Editing a nanobody against the bacterial protein EngB

The target is EngB, a probable GTP-binding protein from bacteria. The site is a surface of helix, strand and loop that mixes acidic, basic and nonpolar side chains. Every effect on binding given here comes from a calculation on a modelled structure, and nothing is measured.

Target sequence: MKIISAEFIKSAVWPPQYPPATLPEIAFVGRSNVGKSSLINTLVGRKNLAKTSNSPGRTQLINFFTINEKISFVDLPGYGFAKVSQSVKKNWGEMVEAYLKERQSLSLVIFILDIRRNPSKDDLSLRDWLDQYRIPYQYILTKSDKLSNNQLTAQKRAIEKDLHLSSKDRIIIFSAKTQKGKDEIWQALEDHLRLSEKHPVYP

Starting nanobody sequence: EVKLVESGGGLVQPGGSLRLSCAASGSLSSLRIVGWYRQTPGKQRDLVADITSLGETNYGDSVKGRFTISRDNTKNTVYLQMNSLKPEDTAVYYCYGRSAGGVDYWGQGTQVTVSS

The predicted pose of the binder on its target:
């Protein structure tokens, strides 16, 4: 994809605050510090469009962006902060579940995992929600530049096993530092958007 | 790529029964969810029924108690038994599967017509 424009639109917490659902929408989600902001910024060729939040207990926000006036990107708040109260965890869950349930323009979730770690219980719970709400997703493994080739191969296989992936399931390896996987991710997004035009489903 | 092929559609009188089948290429157990959606002209596809790899079932409100979904992993096939059919059940029925990788697969659809 050639990027002509990439603009922040607004932040939201609850459905009445969401911008109009006029574009096909790709949401990005993963653990806090998984590299989600770096992935978004690399995909759109910007340095600081999406910003990292590392502060546990702060109000979580959903950030909406428009790409080429044709695609909506959504930056969902990260999960898995250490030492947060149960009320903060519950509020995060309620906010994200409301988005997944209510947002009719949501087409695909980019499900981001750090290749250096096995999937957590929180990661698997998110997968179950996406399955429950029939929202398709694409796994992206970040931080690949942090591993040797042997480590990368071994860890990819371990993650595939934990997620029960077959050889026919696509999982994309990404590095913001080297831009590895950028074009493959764009191809997957474009392929998905083309298929979604043919098979609309009730959310 | 998983390929899903439906069969068993047709014309039936109100109160009648049909059994739909969906054969999957490759192993059915590799799909986290399999099931059926239906679509009438001018509407989006509505959930009819699905079943997880663990055997958990989910049904649309309008078909509960009348339709039963089941799977046979040895035949790589999912079934939809439709009883007490009504004219409003008239639709194209699509087999649906979700892979472990989060990708949705769709069959080409089979017509079910309930008419006297």
């Amino acid at each position: 994809m050639k990027i002509i424009s990439a603009e922040f639109i607004k932040s939201a917490v609850w459905p009445p605050q969401y911008p109009p659902a006029t574009l096909p929408e790709i949401a990005f989600v993963g653990r806090s510090n998984v590299g989600k902001s770096s992935l978004i910024n690399t995909l759109v060729g910007r340095k600081n469009l999406a910003k990292t939040s590392n502060s546990p207990g702060r109000t979580q926000l959903i950030n909406f962006f428009t790409i080429n006036e044709k695609i909506s990107f959504v930056d969902l708040p990260g999960y898995g902060f250490a030492k947060v109260s149960q009320s903060v965890k519950k509020n995060w869950g309620e906010m994200v579940e409301a988005y997944l349930k209510e947002r009719q323009s949501l087409s695909l979730v980019i499900f981001i995992l750090d290749i250096r770690r096995n999937p957590s219980k929180d990661d698997l719970s998110l997968r179950d929600w996406l399955d429950q709400y029939r929202i398709p997703y694409q796994y992206i493994l970040t931080k690949s530049d942090k591993l040797s080739n042997n480590q990368l191969t071994a860890q990819k296989r371990a993650i595939e096993k934990d997620l029960h992936l077959s050889s026919k399931d696509r999982i994309i390896i990404f590095s913001a530092k080297t831009q590895k996987g950028k074009d493959e991710i764009w191809q997957a997004l474009e392929d998905h958007l083309r298929l979604s035009e043919k098979h609309p489903v009730y959310p | 790529e998983v390929k899903l092929v439906e069969s068993g559609g047709g014309l039936v009188q109100p109160g009648g029964s049909l059994r739909l089948s969906c054969a999957a290429s490759g192993s059915l157990s590799s799909l986290r969810i399999v099931g059926w959606y239906r679509q009438t002209p001018g509407k989006q596809r509505d959930l009819v029924a699905d079943i997880t790899s663990l055997g958990e079932t989910n049904y649309g409100d309008s078909v509960k108690g009348r339709f039963t979904i089941s799977r046979d992993n040895t035949k790589n096939t999912v079934y939809l038994q439709m009883n007490s059919l009504k004219p409003e059940d008239t639709a194209v029925y699509y087999c649906y599967g979700r892979s472990a990788g989060g990708v949705d697969y769709w069959g080409q659809g089979t017509q079910v017509t309930v008419s006297s």

Numbering is sequential along each chain and follows no antibody scheme. In the starting model, the nanobody's binding loops (CDR1 to CDR3) meet the target around helical Arg127 and Asp131, the stretch from Arg134 to Tyr137, and the loop carrying Leu165 and Asp169. Its framework meets the target's C-terminal tail. This design is the current lead at the outset.

1. The edit is arginine 98 to isoleucine, in CDR3, and predicted binding is sharply reduced. Arg98 forms a salt bridge with target Asp131 and hydrogen bonds to the target backbone at Leu130, Arg134 and Ile135. Isoleucine's hydrocarbon side chain can do neither, which may be why the candidate has no reliable placement on the target.

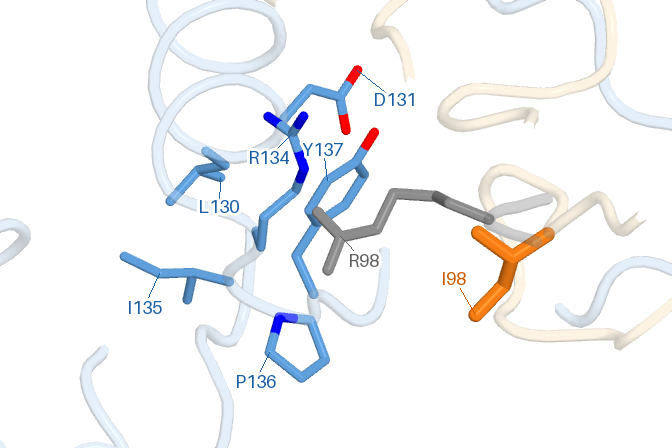
Arginine 98 to isoleucine near target Asp131, Arg134 and Ile135, with the old side chain gray, the new one orange and target residues blue. Each close-up shows one of several predicted models, with close polar atoms joined by dashes; the text goes by what most predictions agree on, which may be fewer bonds.

2. Changing arginine 98 to tyrosine gives a candidate that scores far below the current lead. Its position on the target is uncertain. Tyrosine can donate a hydrogen bond, but a neutral hydroxyl on a rigid ring probably cannot replace arginine's flexible reach to the target backbone.

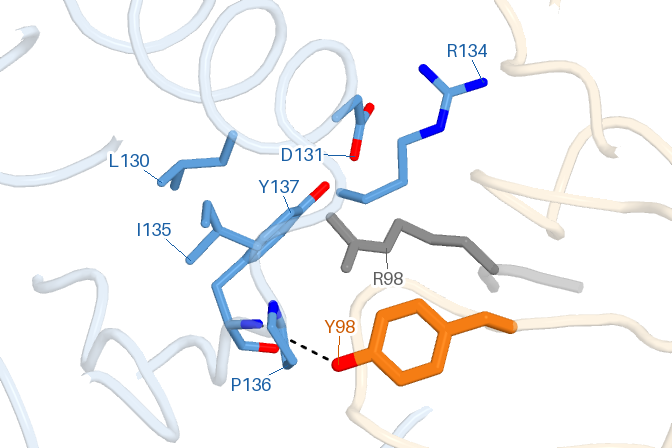
Arginine 98 to tyrosine, with target Leu130, Asp131, Arg134 and Ile135.

3. Tyrosine 96 to glutamate, in CDR3, is strongly disfavored by the calculation. Tyr96 rests against target Arg134. Glutamate could in principle pair with that arginine, but no dependable complex emerges. Losing the ring's broad surface may cost more than an opposite charge can offer.

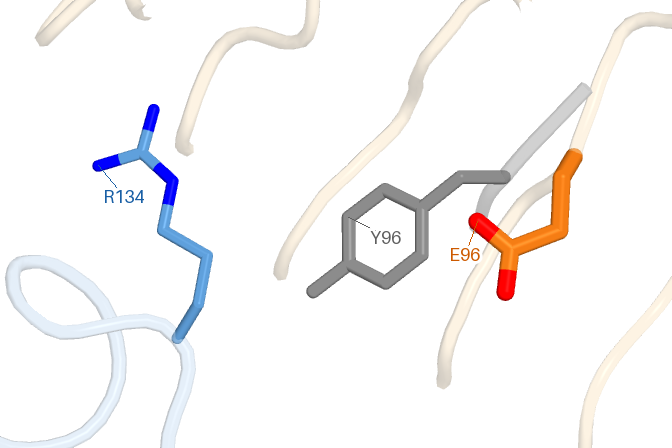
Tyrosine 96 to glutamate beside target Arg134.

4. This candidate takes alanine 100 to lysine in CDR3, an edit predicted to weaken binding greatly. The methyl group of Ala100 lies against target Leu165. A long, charged side chain plausibly fits this nonpolar contact poorly, although the model is too uncertain to show where lysine goes.

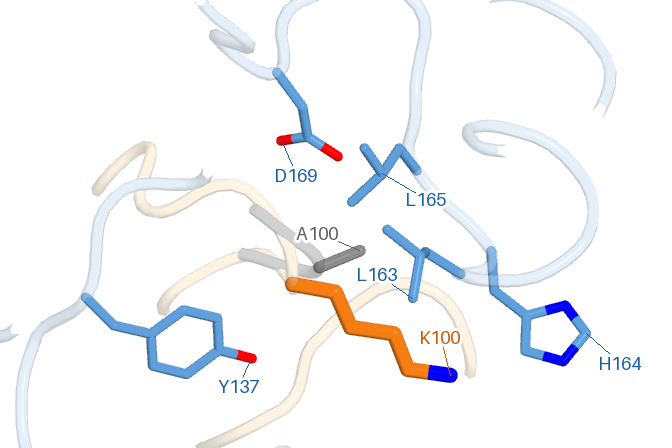
Alanine 100 to lysine, with target Leu163, His164, Leu165 and Asp169.

5. In CDR1, arginine 32 to tyrosine is predicted to be very harmful. Arg32 lies along the target helix and makes a salt bridge with Asp131, despite the nearby positive charge of target Arg127. Tyrosine removes both the attraction and the possible repulsion, and no convincing bound arrangement remains. The salt bridge seems to matter more.

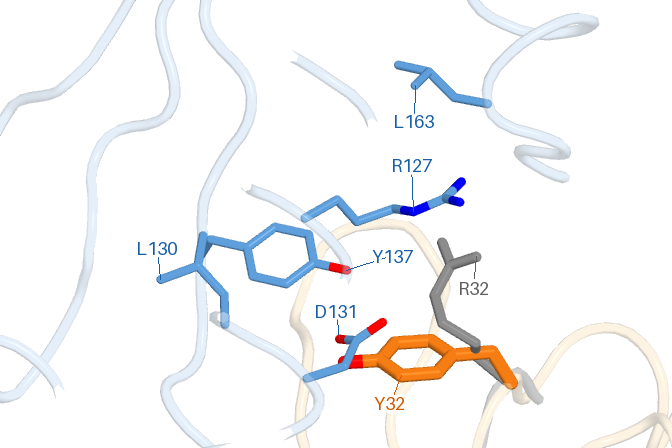
Arginine 32 to tyrosine, overlaid on the earlier design's pose near target Arg127 and Asp131.

6. Arginine 98 to histidine comes together with serine 99 to alanine, and predicted binding is greatly reduced. Histidine is shorter than arginine and mostly neutral, while alanine lacks the hydroxyl through which Ser99 bonds to target Asp169. The candidate cannot be placed reliably, and the two CDR3 edits cannot be weighed separately. The starting design remains the current lead.

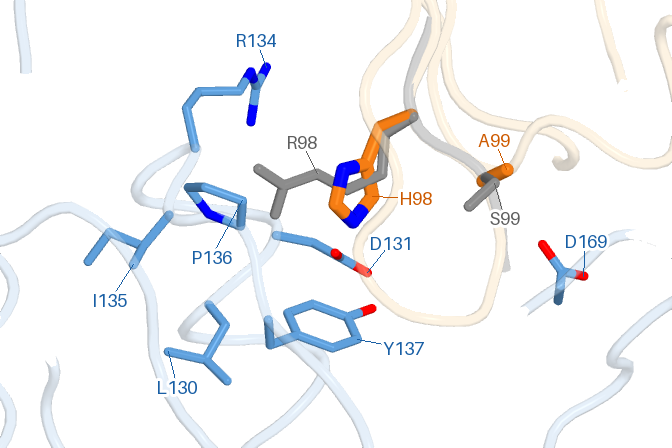
Arginine 98 to histidine and serine 99 to alanine, overlaid on the earlier design's pose with target Asp131, Arg134 and Asp169.

7. With asparagine 58 to arginine, in CDR2, predicted binding is improved. Asn58 only grazes target Arg134, whereas Arg58 lies against it. Both arginines are positive, but their flat guanidinium groups can stack, and binder Asp50, which pairs with Arg134, may offset the repulsion. The added contact is the likely benefit. This candidate becomes the current lead.

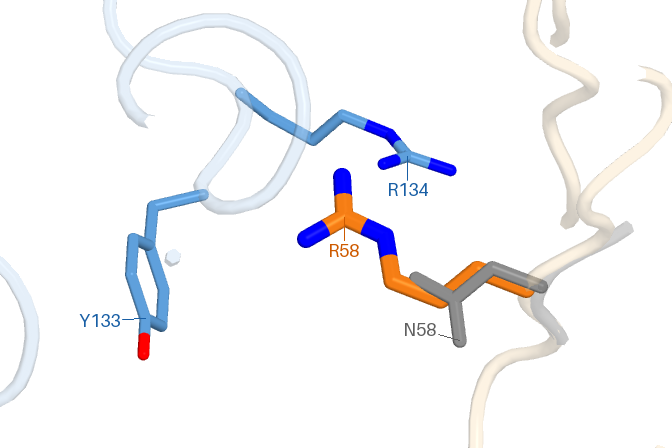
Asparagine 58 to arginine near target Tyr133 and Arg134, with the old binder overlaid on the new pose.

8. Isoleucine 33 to tyrosine, in CDR1, scores far below the current lead. Ile33 sits against target Asp131 and Arg134, in the middle of the site. The larger ring may crowd this space, though there is no trustworthy model of the complex to confirm a clash.

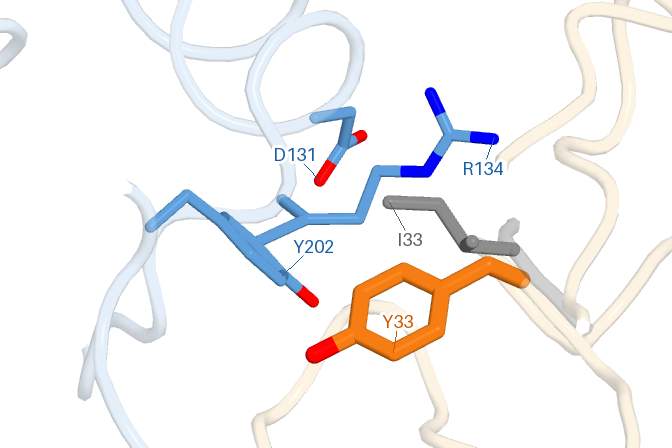
Isoleucine 33 to tyrosine, with target Asp131, Arg134 and Tyr202.

9. The edit arginine 58 to glutamate is predicted to weaken binding severely. It replaces a like charge next to target Arg134 with an opposite one, yet the nanobody loses its well-defined placement. Simple charge pairing does not explain this. Glutamate may be too short to reproduce the contact, or may add unwanted negative charge near binder Asp50.

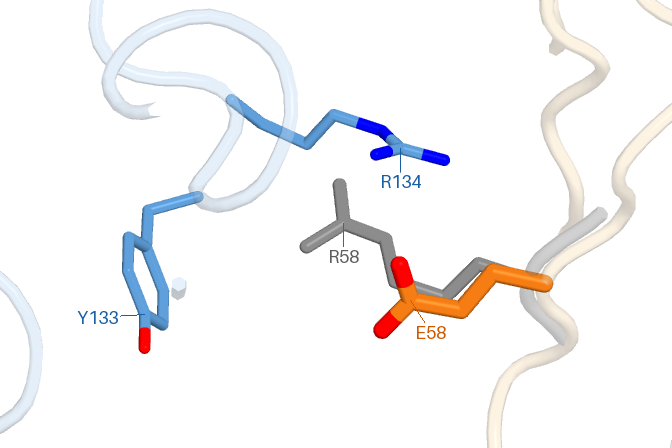
Arginine 58 to glutamate, overlaid on the earlier design's pose beside target Tyr133 and Arg134.

10. For arginine 32 to serine, predicted binding is steeply reduced. In the current lead, Arg32 forms salt bridges with target Asp128 and Asp131. Serine has neither the reach nor the charge for these, and its complex is unresolved. With both a small and a large neutral replacement disfavored, the long positive side chain appears to be what counts.

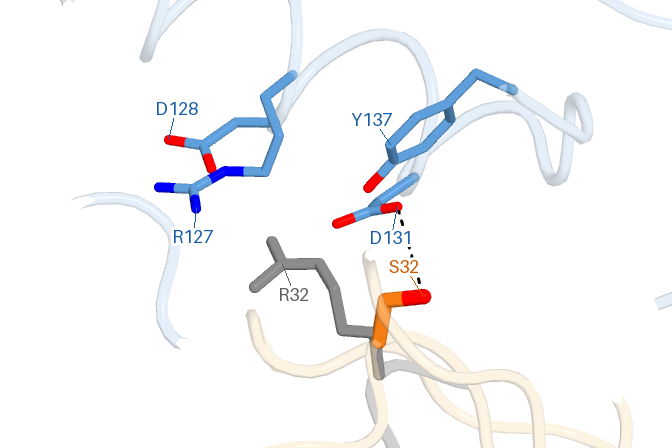
Arginine 32 to serine, with target Arg127, Asp128 and Asp131.

11. Valine 103 to isoleucine and aspartate 104 to glutamate, both in CDR3, are together favored by the calculation. Val103 only skims target Tyr137 and Gln138, while Ile103 settles against target Lys168 and Asp169. Asp104 has a marginal contact with target Pro136, and Glu104 has no lasting partner on the target. The whole nanobody also shifts. Its Leu54 now meets target Asp128, and its Glu56 gains a backbone hydrogen bond with target Arg134, while framework Tyr37 and Arg45 lose contact with target Val201 and His199, respectively. The benefit may come from the new packing or from the shift, and neither edit can take sole credit. Both are carried forward.

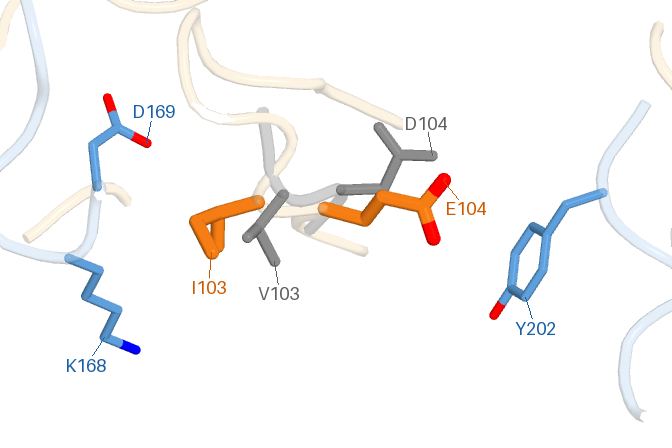
Valine 103 to isoleucine and aspartate 104 to glutamate, with target Lys168, Asp169 and Tyr202 and the old binder overlaid on the new pose.

12. Isoleucine 103 to glutamine scores below the current lead. Glutamine keeps only a faint contact with target Lys168 and Asp169. Although these residues are charged, their side chains have hydrocarbon stems, which may suit a compact nonpolar neighbor better than a flexible amide.

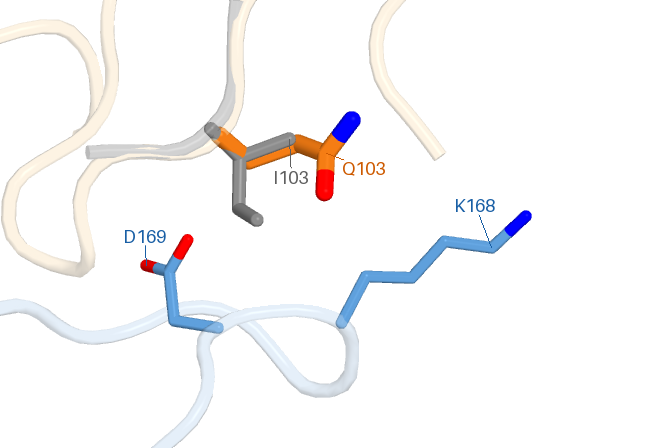
Isoleucine 103 to glutamine beside target Lys168 and Asp169.

13. Taking arginine 98 to tryptophan is predicted to be highly harmful. In the current lead, Arg98 no longer has its salt bridge to target Asp131, but it still hydrogen bonds to the backbone of target Arg134. The bulky indole yields no credible docked structure, which suggests that arginine's slender shape and backbone bonding matter even without the ion pair.

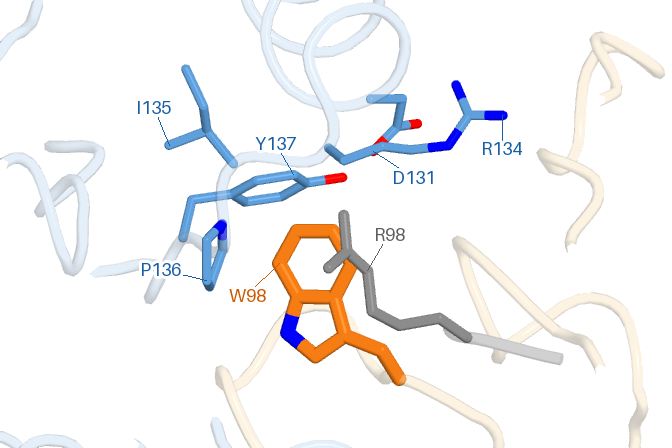
Arginine 98 to tryptophan, with target Asp131, Arg134 and Pro136.

14. Glycine 102 to serine, in CDR3, is predicted to strengthen binding. Gly102 by now only brushes target Tyr137. Ser102 hydrogen bonds to the backbone of that residue and rests on target Pro136. A small polar side chain seems well suited to this exposed piece of strand. The candidate takes over as the current lead.

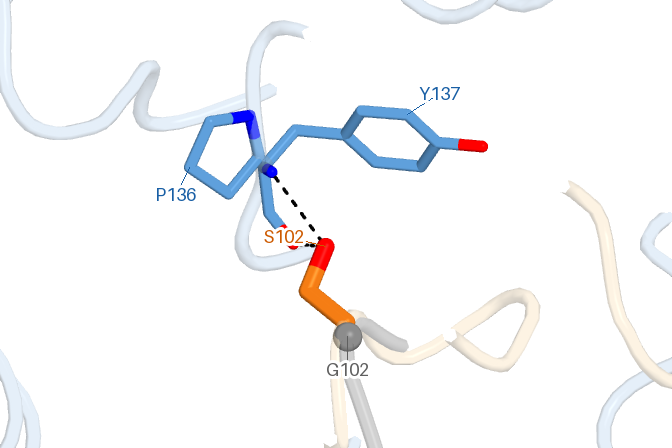
Glycine 102 to serine beside target Pro136 and Tyr137.

15. Leucine 54 to histidine in CDR2, paired with isoleucine 103 to leucine in CDR3, is disfavored by the calculation. His54 contacts target Asp128, as Leu54 does. Leu103 stays against target Lys168 but loses Asp169, so its different branching may fit less well. A cost from histidine cannot be excluded, and neither edit is kept.

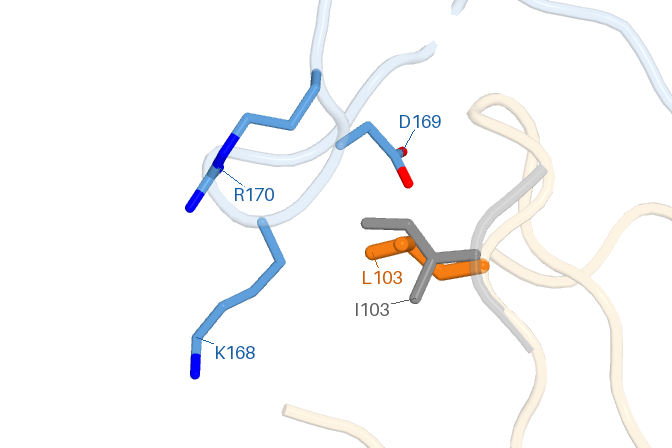
Isoleucine 103 to leucine, with target Lys168, Asp169 and Arg170.

The best design overall is candidate 14, which scores far above the start and has a confidently predicted interface. It carries asparagine 58 to arginine, glycine 102 to serine, valine 103 to isoleucine and aspartate 104 to glutamate.

Final nanobody sequence: EVKLVESGGGLVQPGGSLRLSCAASGSLSSLRIVGWYRQTPGKQRDLVADITSLGETRYGDSVKGRFTISRDNTKNTVYLQMNSLKPEDTAVYYCYGRSAGSIEYWGQGTQVTVSS

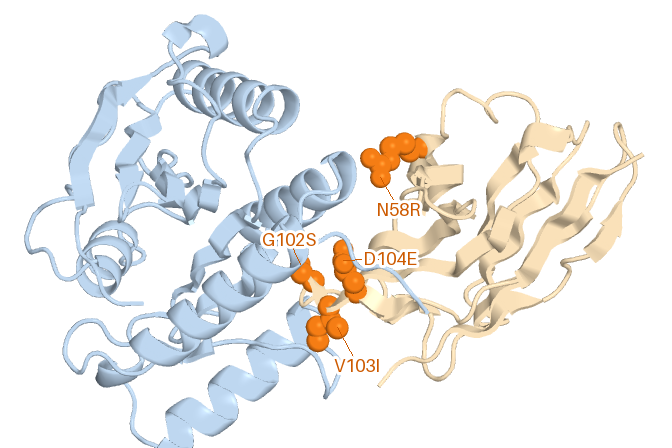
The whole final complex, with the target pale blue, the binder pale orange and the side chains that differ from the start as orange spheres.

Against this target, the predictions favor a binder that grips the acidic helix and surrounds Arg134. Binder position 32 calls for a long positive side chain to reach target Asp128 and Asp131. Target Arg134 is best met by several kinds of contact from the binder: compact nonpolar Ile33, acidic Asp50, Arg58 lying alongside, and Arg98 bonding to its backbone. Further along CDR3, the favored design uses small hydroxyl side chains at 99 and 102 to bond with target Asp169 and the Tyr137 backbone. It also sets isoleucine at 103, introduced together with Glu104, against target Lys168 and Asp169. Framework Arg45 and Trp106 complete the modelled interface at target Tyr202.

The predictions argue against replacing binder Arg32 or Arg98, and against tyrosine at 33, lysine at 100 or glutamine at 103. They also disfavor glutamate at 58 or 96, even with a target arginine nearby. At this site, reach and shape appear to be better guides than opposite charge alone.